# Binding a helical face of (4S)-4-hydroxy-5-phosphonooxypentane-2,3-dione isomerase

A lone histidine sat in a loop at the edge of the binding site on the target, bacterial (4S)-4-hydroxy-5-phosphonooxypentane-2,3-dione isomerase. Beside it lay a helical surface of alanines and other nonpolar residues, bordered by glutamates.

Target sequence: MYIVHVFVHVKPDHIEAFKAATIENARNGVQEPGIARFDVIQQADDPTRFVLIEVYRTPDDPAKHKETAHYTQWREVCEPLLAEPRSRVVYDNVFPDEQGW

Starting minibinder, 84 residues: GLKERIEKNVKKGFKILLEKIEDPELRKEVEKYLDKIVEEAKKAFTNGKSLLAAIPFEFKGQKYTIYVFPLKSGGFLLVLAETN

The predicted pose of the binder on its target:
Amino acid sequence: MYIVHVFVHVKPDHIEAFKAATIENARNGVQEPGIARFDVIQQADDPTRFVLIEVYRTPDDPAKHKETAHYTQWREVCEPLLAEPRSRVVYDNVFPDEQGW
Amino acid sequence: GLKERIEKNVKKGFKILLEKIEDPELRKEVEKYLDKIVEEAKKAFTNGKSLLAAIPFEFKGQKYTIYVFPLKSGGFLLVLAETN
């Protein structure tokens, strides 16, 4: 699997708008055949911080996601809501194996 | 003009929003907000806001909010969220 964690820091007055827009993107994202999982999680002790857990089936599937209208719209509407630029780290799965996703 | 283009583009985004609403009673309730969304988009669009409107309502005891986001294309992303 090709796994991406996107670390997001949202302006405090935009938390609910960010959640709404990001849920919209996630719901469309899980319909993409190249996406096995798309989680949106909020830090328990800091509500301004989120992680998007994006599990792709191949290294080419992130590019396919980024070509979608729902991703393009999400990036455009959410970038102004962020307190700082988002960052990302790529992971390989160690457990489970590919059949477990 | 600009106001007419805003209204046209809001209607396009609104149609997409309505198509995503599976509950026909909720869809009919949301349909009532088109004029308000257009008016808010016209007012706020000229101010350069990244979020043009957050329109709360309640339907069958559930709180909702319609979020209106401008796009660089001149279009709009409309999102319906449960806000309880």
């Amino acid at each position: 699997m090709y796994i991406v964690h996107v670390f997001v820091h949202v302006k405090p007055d935009h938390i609910e708008a960010f959640k709404a827009a990001t849920i919209e993107n996630a719901r469309n994202g899980v319909q993409e055949p190249g996406i096995a999982r798309f989680d949106v999680i909020q830090q328990a002790d800091d509500p301004t911080r989120f992680v998007l857990i994006e599990v792709y089936r191949t290294p080419d599937d992130p590019a396919k996601h980024k070509e979608t209208a729902h991703y393009t719209q999400w990036r455009e509407v959410c970038e102004p809501l962020l307190a700082e630029p988002r960052s990302r780290v790529v992971y390989d799965n160690v457990f489970p194996d590919e059949q477990g996703w | 003009g600009l106001k007419e283009r805003i209204e046209k583009n809001v209607k396009k985004g609104f149609k997409i929003l309505l198509e995503k609403i599976e509950d026909p009673e909720l869809r009919k309730e949301v349909e009532k907000y088109l004029d308000k969304i257009v008016e808010e988009a016209k007012k706020a669009f000229t101010n350069g806001k990244s979020l043009l409107a957050a329109i709360p309502f309640e339907f069958k005891g559930q709180k909702y909010t319609i979020y209106v986001f401008p796009l660089k294309s001149g279009g709009f992303l409309l999102v319906l969220a449960e806000t309880n």

The binder laid Tyr67, Phe69, Leu77 and Val79 from its second and third strands over a floor formed by target Ala17, Ala20, Ala21 and Val77. At the border, binder Lys20 met target Glu24, while binder Leu71 and Lys72 met target Glu76.

All structures were computed, so every effect on binding was a prediction rather than a measurement. Each round mutated the parent sequence, meaning the best design up to that point, and was compared with it.

## The second strand and the alanine floor

Round 1, Tyr67Glu + Lys72Tyr, made predicted binding much weaker. In the parent sequence, Tyr67 covered target Ala17 and Ala20, and the loop residue Lys72 hydrogen-bonded through the backbone to target Glu76. The variant could not be placed reliably on the target. A carboxylate would plausibly suit the alanine methyl groups poorly, but neither mutation was tested alone.

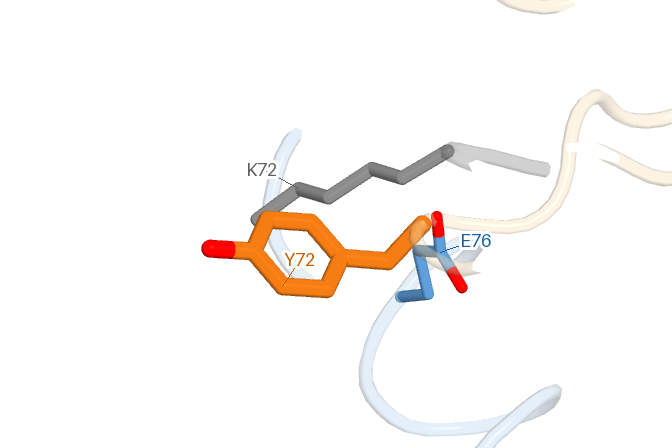
Lys72Tyr is laid onto the parent's pose beside Glu76, with the old side chain gray, the new one orange and the target blue. Only one of the repeated predictions is pictured each time, with dashes for its possible hydrogen bonds; the text goes by what most predictions agree on, which may be fewer bonds.

In round 2, Tyr67Leu weakened predicted binding. Leucine only grazed target Glu16, Ala17 and Ala20, and binder Leu71 lost contact with target Glu76. Alanines protrude very little, so a broad ring probably covered them better than a shorter, branched chain.

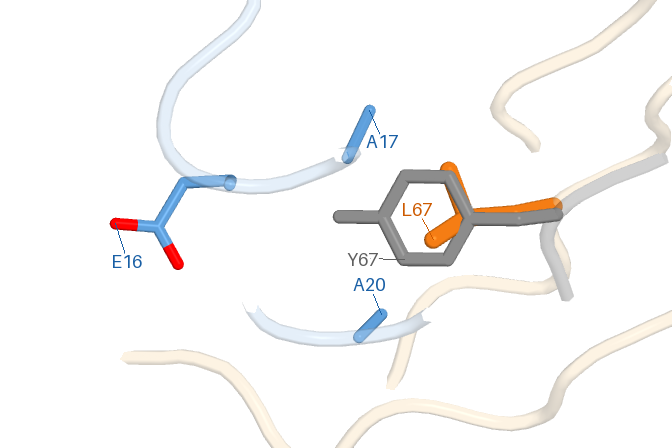
Tyr67Leu is shown with target Glu16, Ala17 and Ala20.

Round 3 tried Leu71Tyr, and predicted binding was weaker. The tyrosine kept leucine's contacts with target Gln73 and Glu76 and added Thr72, while binder Leu51 reached target Ala17. These added contacts did not explain the decline.

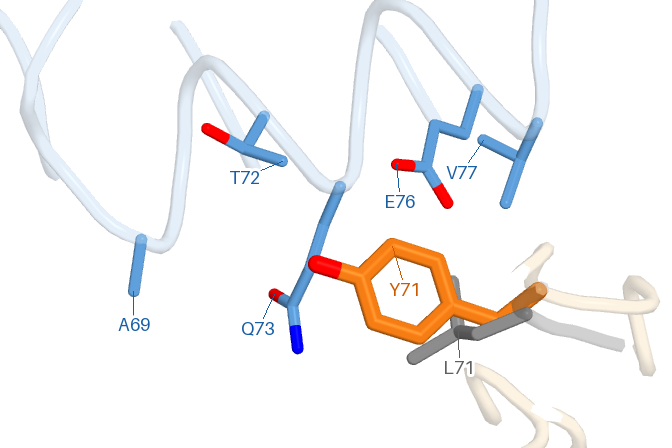
Leu71Tyr is shown with target Thr72, Gln73, Glu76 and Val77.

With Lys20Gln + Phe69Tyr in round 4, predicted binding fell sharply. Binder Lys20, in the first helix, had formed a salt bridge with target Glu24, and Phe69 had nestled among target Ala17, Ala21 and Val77. No dependable complex emerged for the variant. Losing the charge, pushing a hydroxyl into a nonpolar patch, or both could have been responsible.

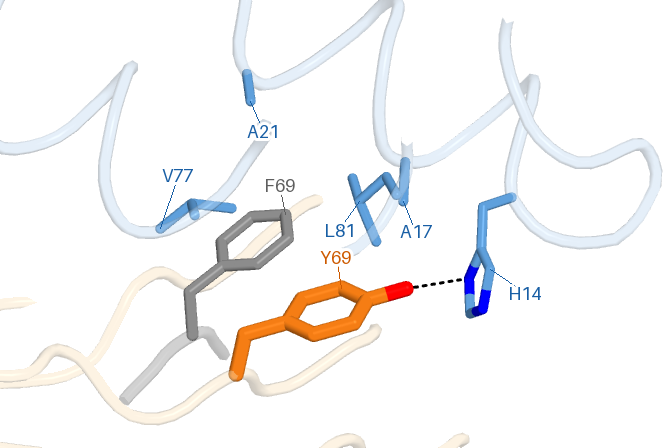
Phe69Tyr appears among target His14, Ala17, Ala21, Val77 and Leu81.

## Across the face of the sheet

Round 5, Val79Tyr + Ala81Phe, gave weaker predicted binding. On the third strand, Val79 had rested against target Ala20 and Glu24, whereas tyrosine met Ala21 and Glu24. Binder Ala81 had scarcely reached target Ala20, while phenylalanine covered both Ala20 and Ile23. The ring at 79 may have been too bulky, although the pair left this unresolved.

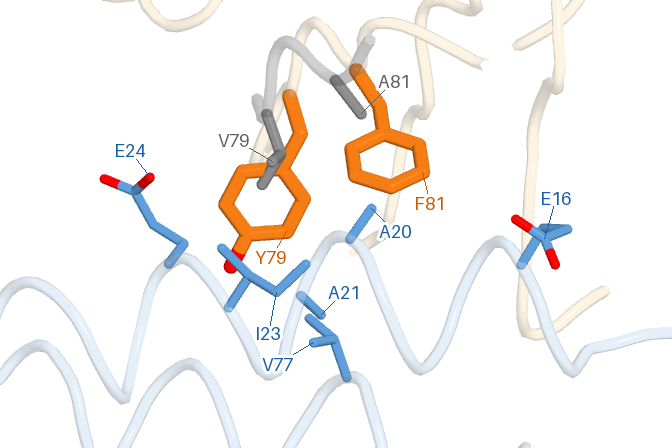
Val79Tyr + Ala81Phe is shown with target Ala20, Ala21, Ile23 and Glu24.

Predicted binding also weakened with Leu71Val in round 6. Valine retained the contact with target Gln73 but lost Glu76. Since both a larger and a smaller residue fared worse, leucine seemed to offer a suitable size and shape here.

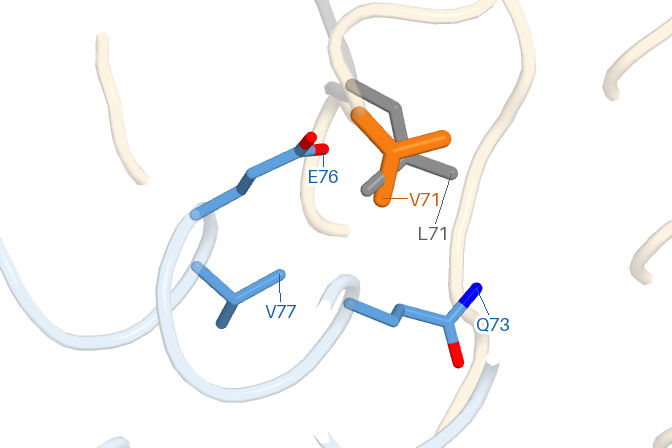
Leu71Val faces target Gln73, Glu76 and Val77.

Round 7, Tyr67Phe + Ala81Tyr, gave stronger predicted binding and replaced the starting design as the parent sequence. Phe67 still covered target Ala17 and Ala20 and also met Glu16. Where alanine had offered little, Tyr81 lay against target Glu16, Lys19, Ala20 and Ile23 and hydrogen-bonded to Glu16. Wider coverage of this helix was a likely reason, though this round alone could not divide the credit.

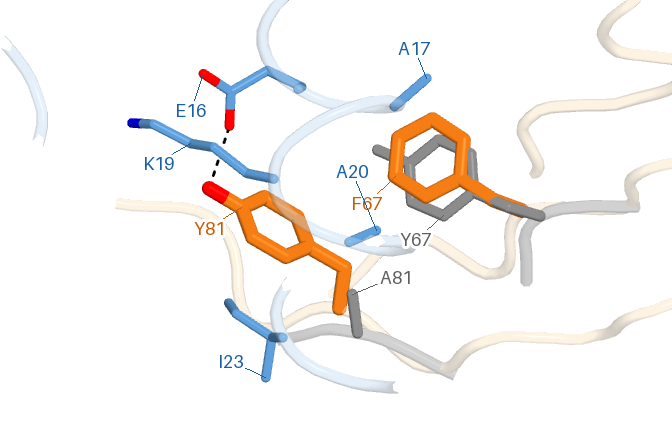
Tyr67Phe + Ala81Tyr is shown with target Glu16, Ala17, Lys19, Ala20 and Ile23.

In round 8, Phe69Ile left predicted binding far weaker. The phenyl ring had spanned target Ala17, Ala21 and Val77, and the isoleucine variant had no trustworthy placement. This single mutation suggested that a flat ring joining the two target helices was central to the interface, and that hydrophobicity alone was insufficient.

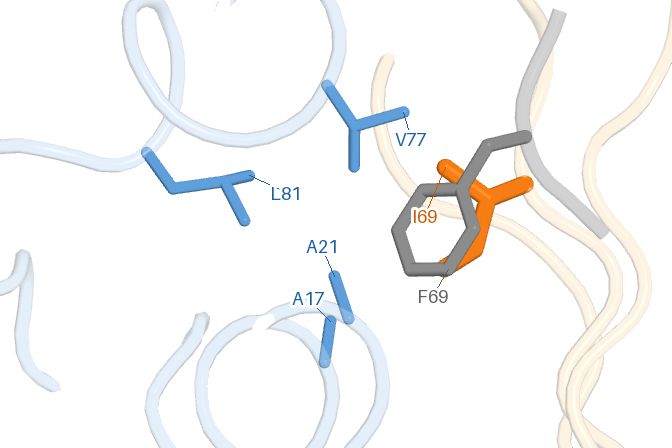
Phe69Ile appears beside target Ala17, Ala21, Val77 and Leu81.

## Beside the glutamates

Lys72His + Val79Asp, in round 9, greatly weakened predicted binding. Lys72 had contacted target Glu76, and Val79 had sat by target Ala20 and Glu24, but the variant's arrangement was too uncertain to read. Aspartate would put a negative charge next to a glutamate, a plausible penalty that could not be separated from the histidine's effect.

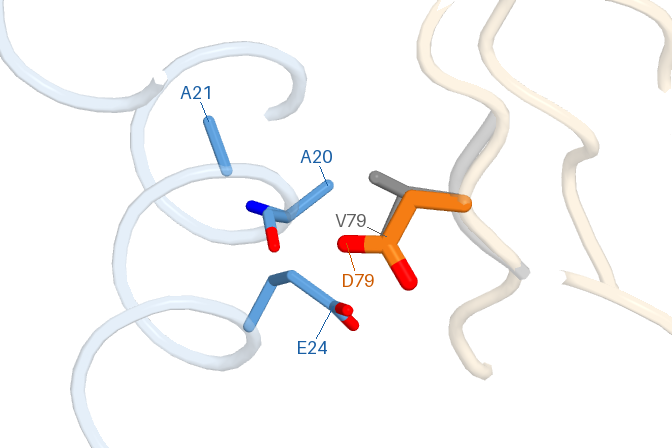
Val79Asp is laid onto the parent's pose near target Ala20, Ala21 and Glu24.

Round 10 introduced Thr83Lys, which strengthened predicted binding and was carried forward. The loop threonine had made no lasting target contact, whereas lysine leaned against target Glu16 and formed a salt bridge with it. Binder Tyr81 lost its hydrogen bond to that glutamate, so the charge pair apparently more than repaid the loss.

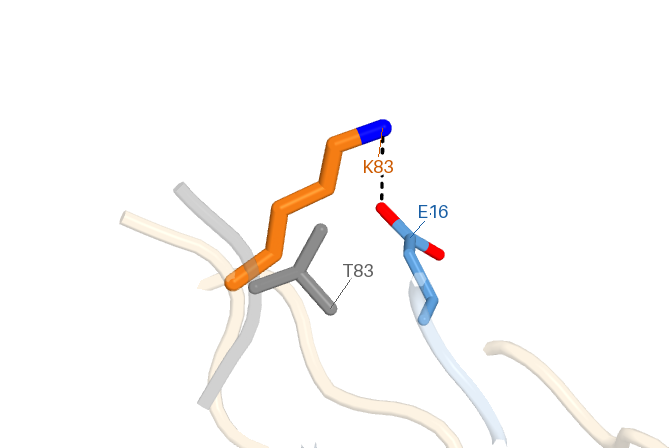
Thr83Lys is shown with target Glu16.

Round 11 combined Phe67Met + Lys72Gln, and predicted binding was weaker. Methionine still touched target Glu16, Ala17 and Ala20, and glutamine preserved the backbone hydrogen bond to target Glu76. However, binder Lys83 lost its contact and salt bridge with Glu16, while Tyr81 regained its hydrogen bond. The result fitted a preference for a ring at 67 without isolating it.

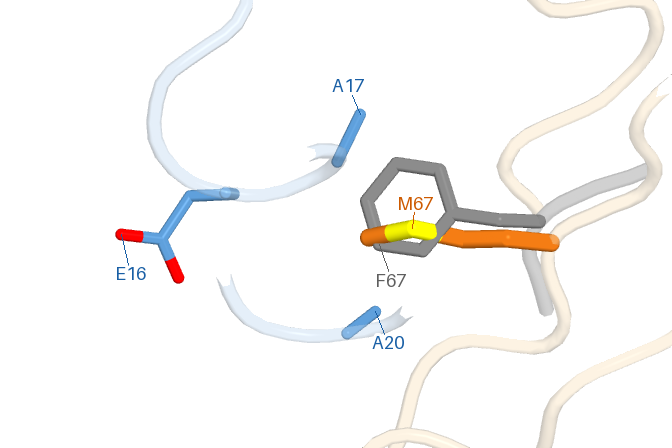
Phe67Met faces target Glu16, Ala17 and Ala20.

Tyr81Ala weakened predicted binding in round 12. Contacts with target Glu16, Lys19, Ala20 and Ile23 shrank to a faint brush with Ala20. Binder Leu51 picked up target Ala17, but Lys83 lost its salt bridge. This reversal isolated the contribution of Tyr81, whose ring probably both covered the helix and supported the neighboring charge pair.

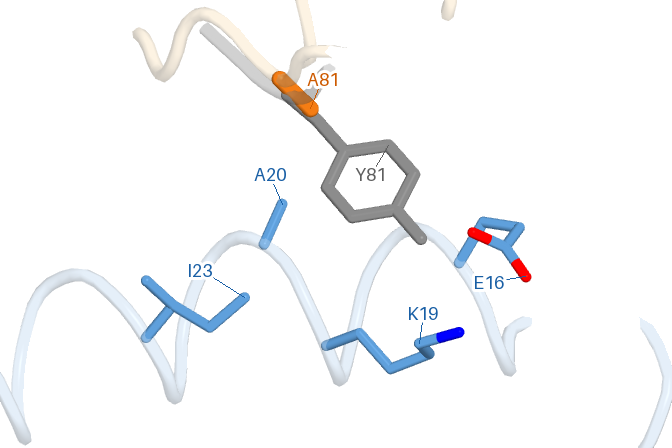
Tyr81Ala is shown with target Glu16, Lys19, Ala20 and Ile23.

## The binder's second helix and its loops

In round 13, Lys32Ser left predicted binding essentially unchanged, and the parent sequence stayed. Neither residue at this position in the second helix made a persistent target contact.

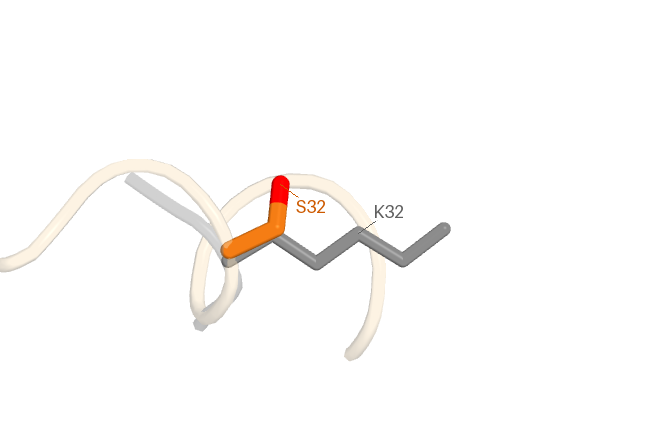
Lys32Ser is shown with no target residue near enough to draw.

Round 14, Ser50Ala, made no clear difference to predicted binding and was not kept. Both loop residues touched target Pro80, suggesting that the serine hydroxyl added little against the nonpolar proline ring.

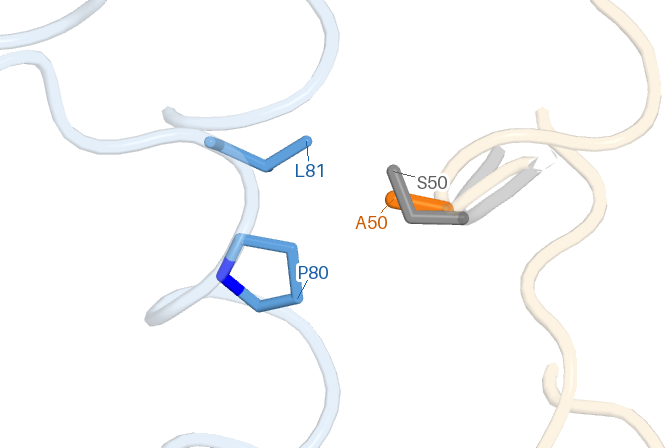
Ser50Ala appears beside target Pro80 and Leu81.

With Leu52Tyr in round 15, predicted binding became much stronger, and the mutation entered the parent sequence. Leucine had lacked a stable target partner. Tyrosine reached from its loop to target His14, Ala17 and Leu81 and formed a hydrogen bond with His14. It seemed well matched to this mixed patch, offering a ring to the nonpolar residues and a polar group to the histidine.

Other contacts shifted too and may have contributed. Binder Leu51 gained target His14 and Pro80 as Ser50 let go of Pro80, and binder Val79 renewed its contact with target Glu24.

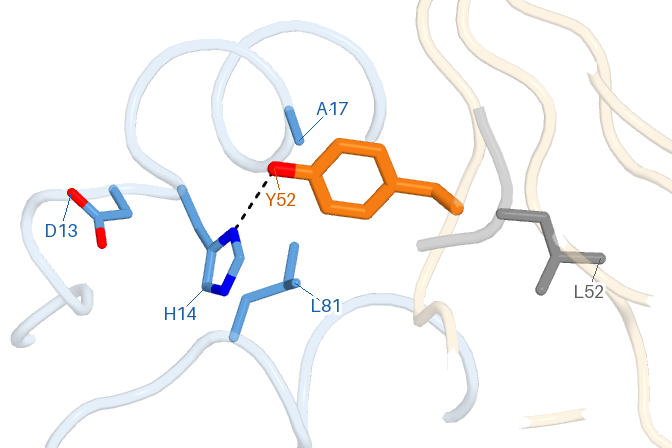
Leu52Tyr is shown with target Asp13, His14, Ala17 and Leu81.

Predicted binding held about level with Lys72Thr + Tyr81Phe in round 16, and neither mutation was retained. Threonine kept the backbone hydrogen bond to target Glu76 and added a further hydrogen bond to it. Phenylalanine covered the same target residues as tyrosine. Unless the two effects cancelled, neither the lysine's charge nor the tyrosine's hydroxyl was essential.

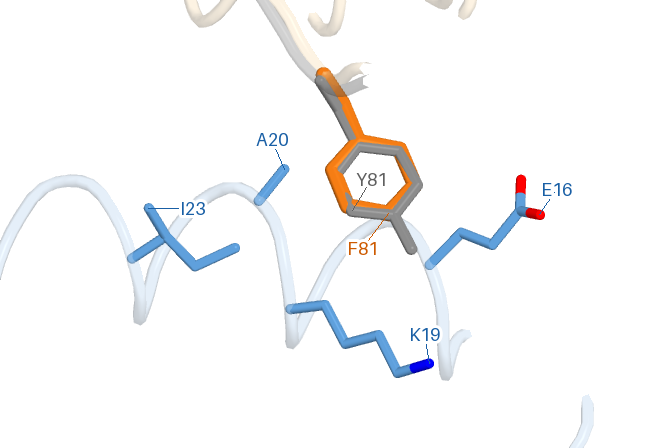
Tyr81Phe faces target Glu16, Lys19, Ala20 and Ile23.

Round 17, Leu51Tyr, produced similar predicted binding, so leucine remained. The ring kept the contacts with target His14 and Pro80 and added Leu81, but touching more of the target brought no evident benefit.

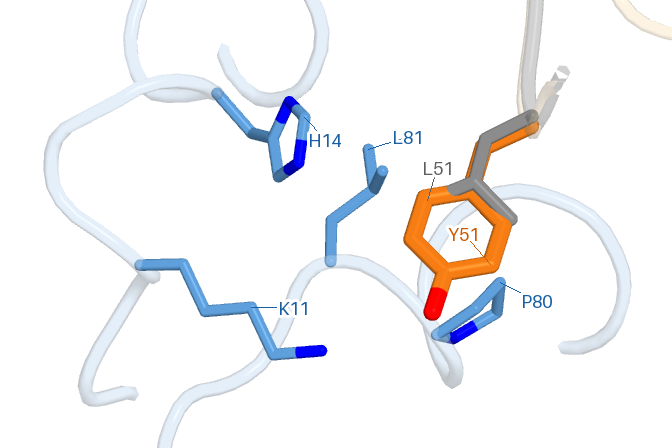
Leu51Tyr appears with target Lys11, His14, Pro80 and Leu81.

## The interface as a whole

The best design came from round 15 and carried Leu52Tyr + Tyr67Phe + Ala81Tyr + Thr83Lys. Its predicted binding was much stronger than that of the start, and its interface was modelled with confidence.

Final sequence: GLKERIEKNVKKGFKILLEKIEDPELRKEVEKYLDKIVEEAKKAFTNGKSLYAAIPFEFKGQKYTIFVFPLKSGGFLLVLYEKN

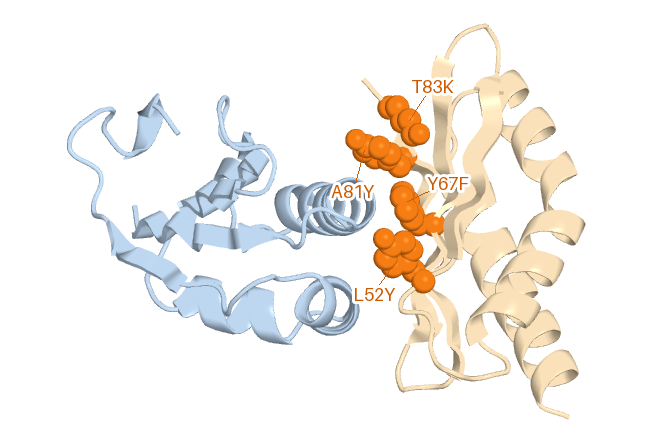
The final complex shows the target in pale blue and the binder in pale orange, with side chains that differ from the start as orange spheres.

The predictions favored aromatic rings over the target's alanine-rich surface: phenylalanine at binder position 69, a ring at 67, and tyrosine or phenylalanine at 81. They also favored Tyr52 beside target His14 and a medium-sized leucine at 71 against target Gln73. At the acidic border, binder Lys83 and Lys20 paired with target Glu16 and Glu24, respectively, although only Lys83 was tested alone. Position 72 held target Glu76 through a backbone hydrogen bond that several side chains preserved, and positions 32, 50 and 51 tolerated the mutations tried.

The predictions disfavored replacing the rings at 67, 69 or 81 with aliphatic side chains, and resizing Leu71. On the less certain evidence of paired mutations, they also argued against an acid at 67, a hydroxyl on the ring at 69, and an acid or bulky ring in place of the compact Val79.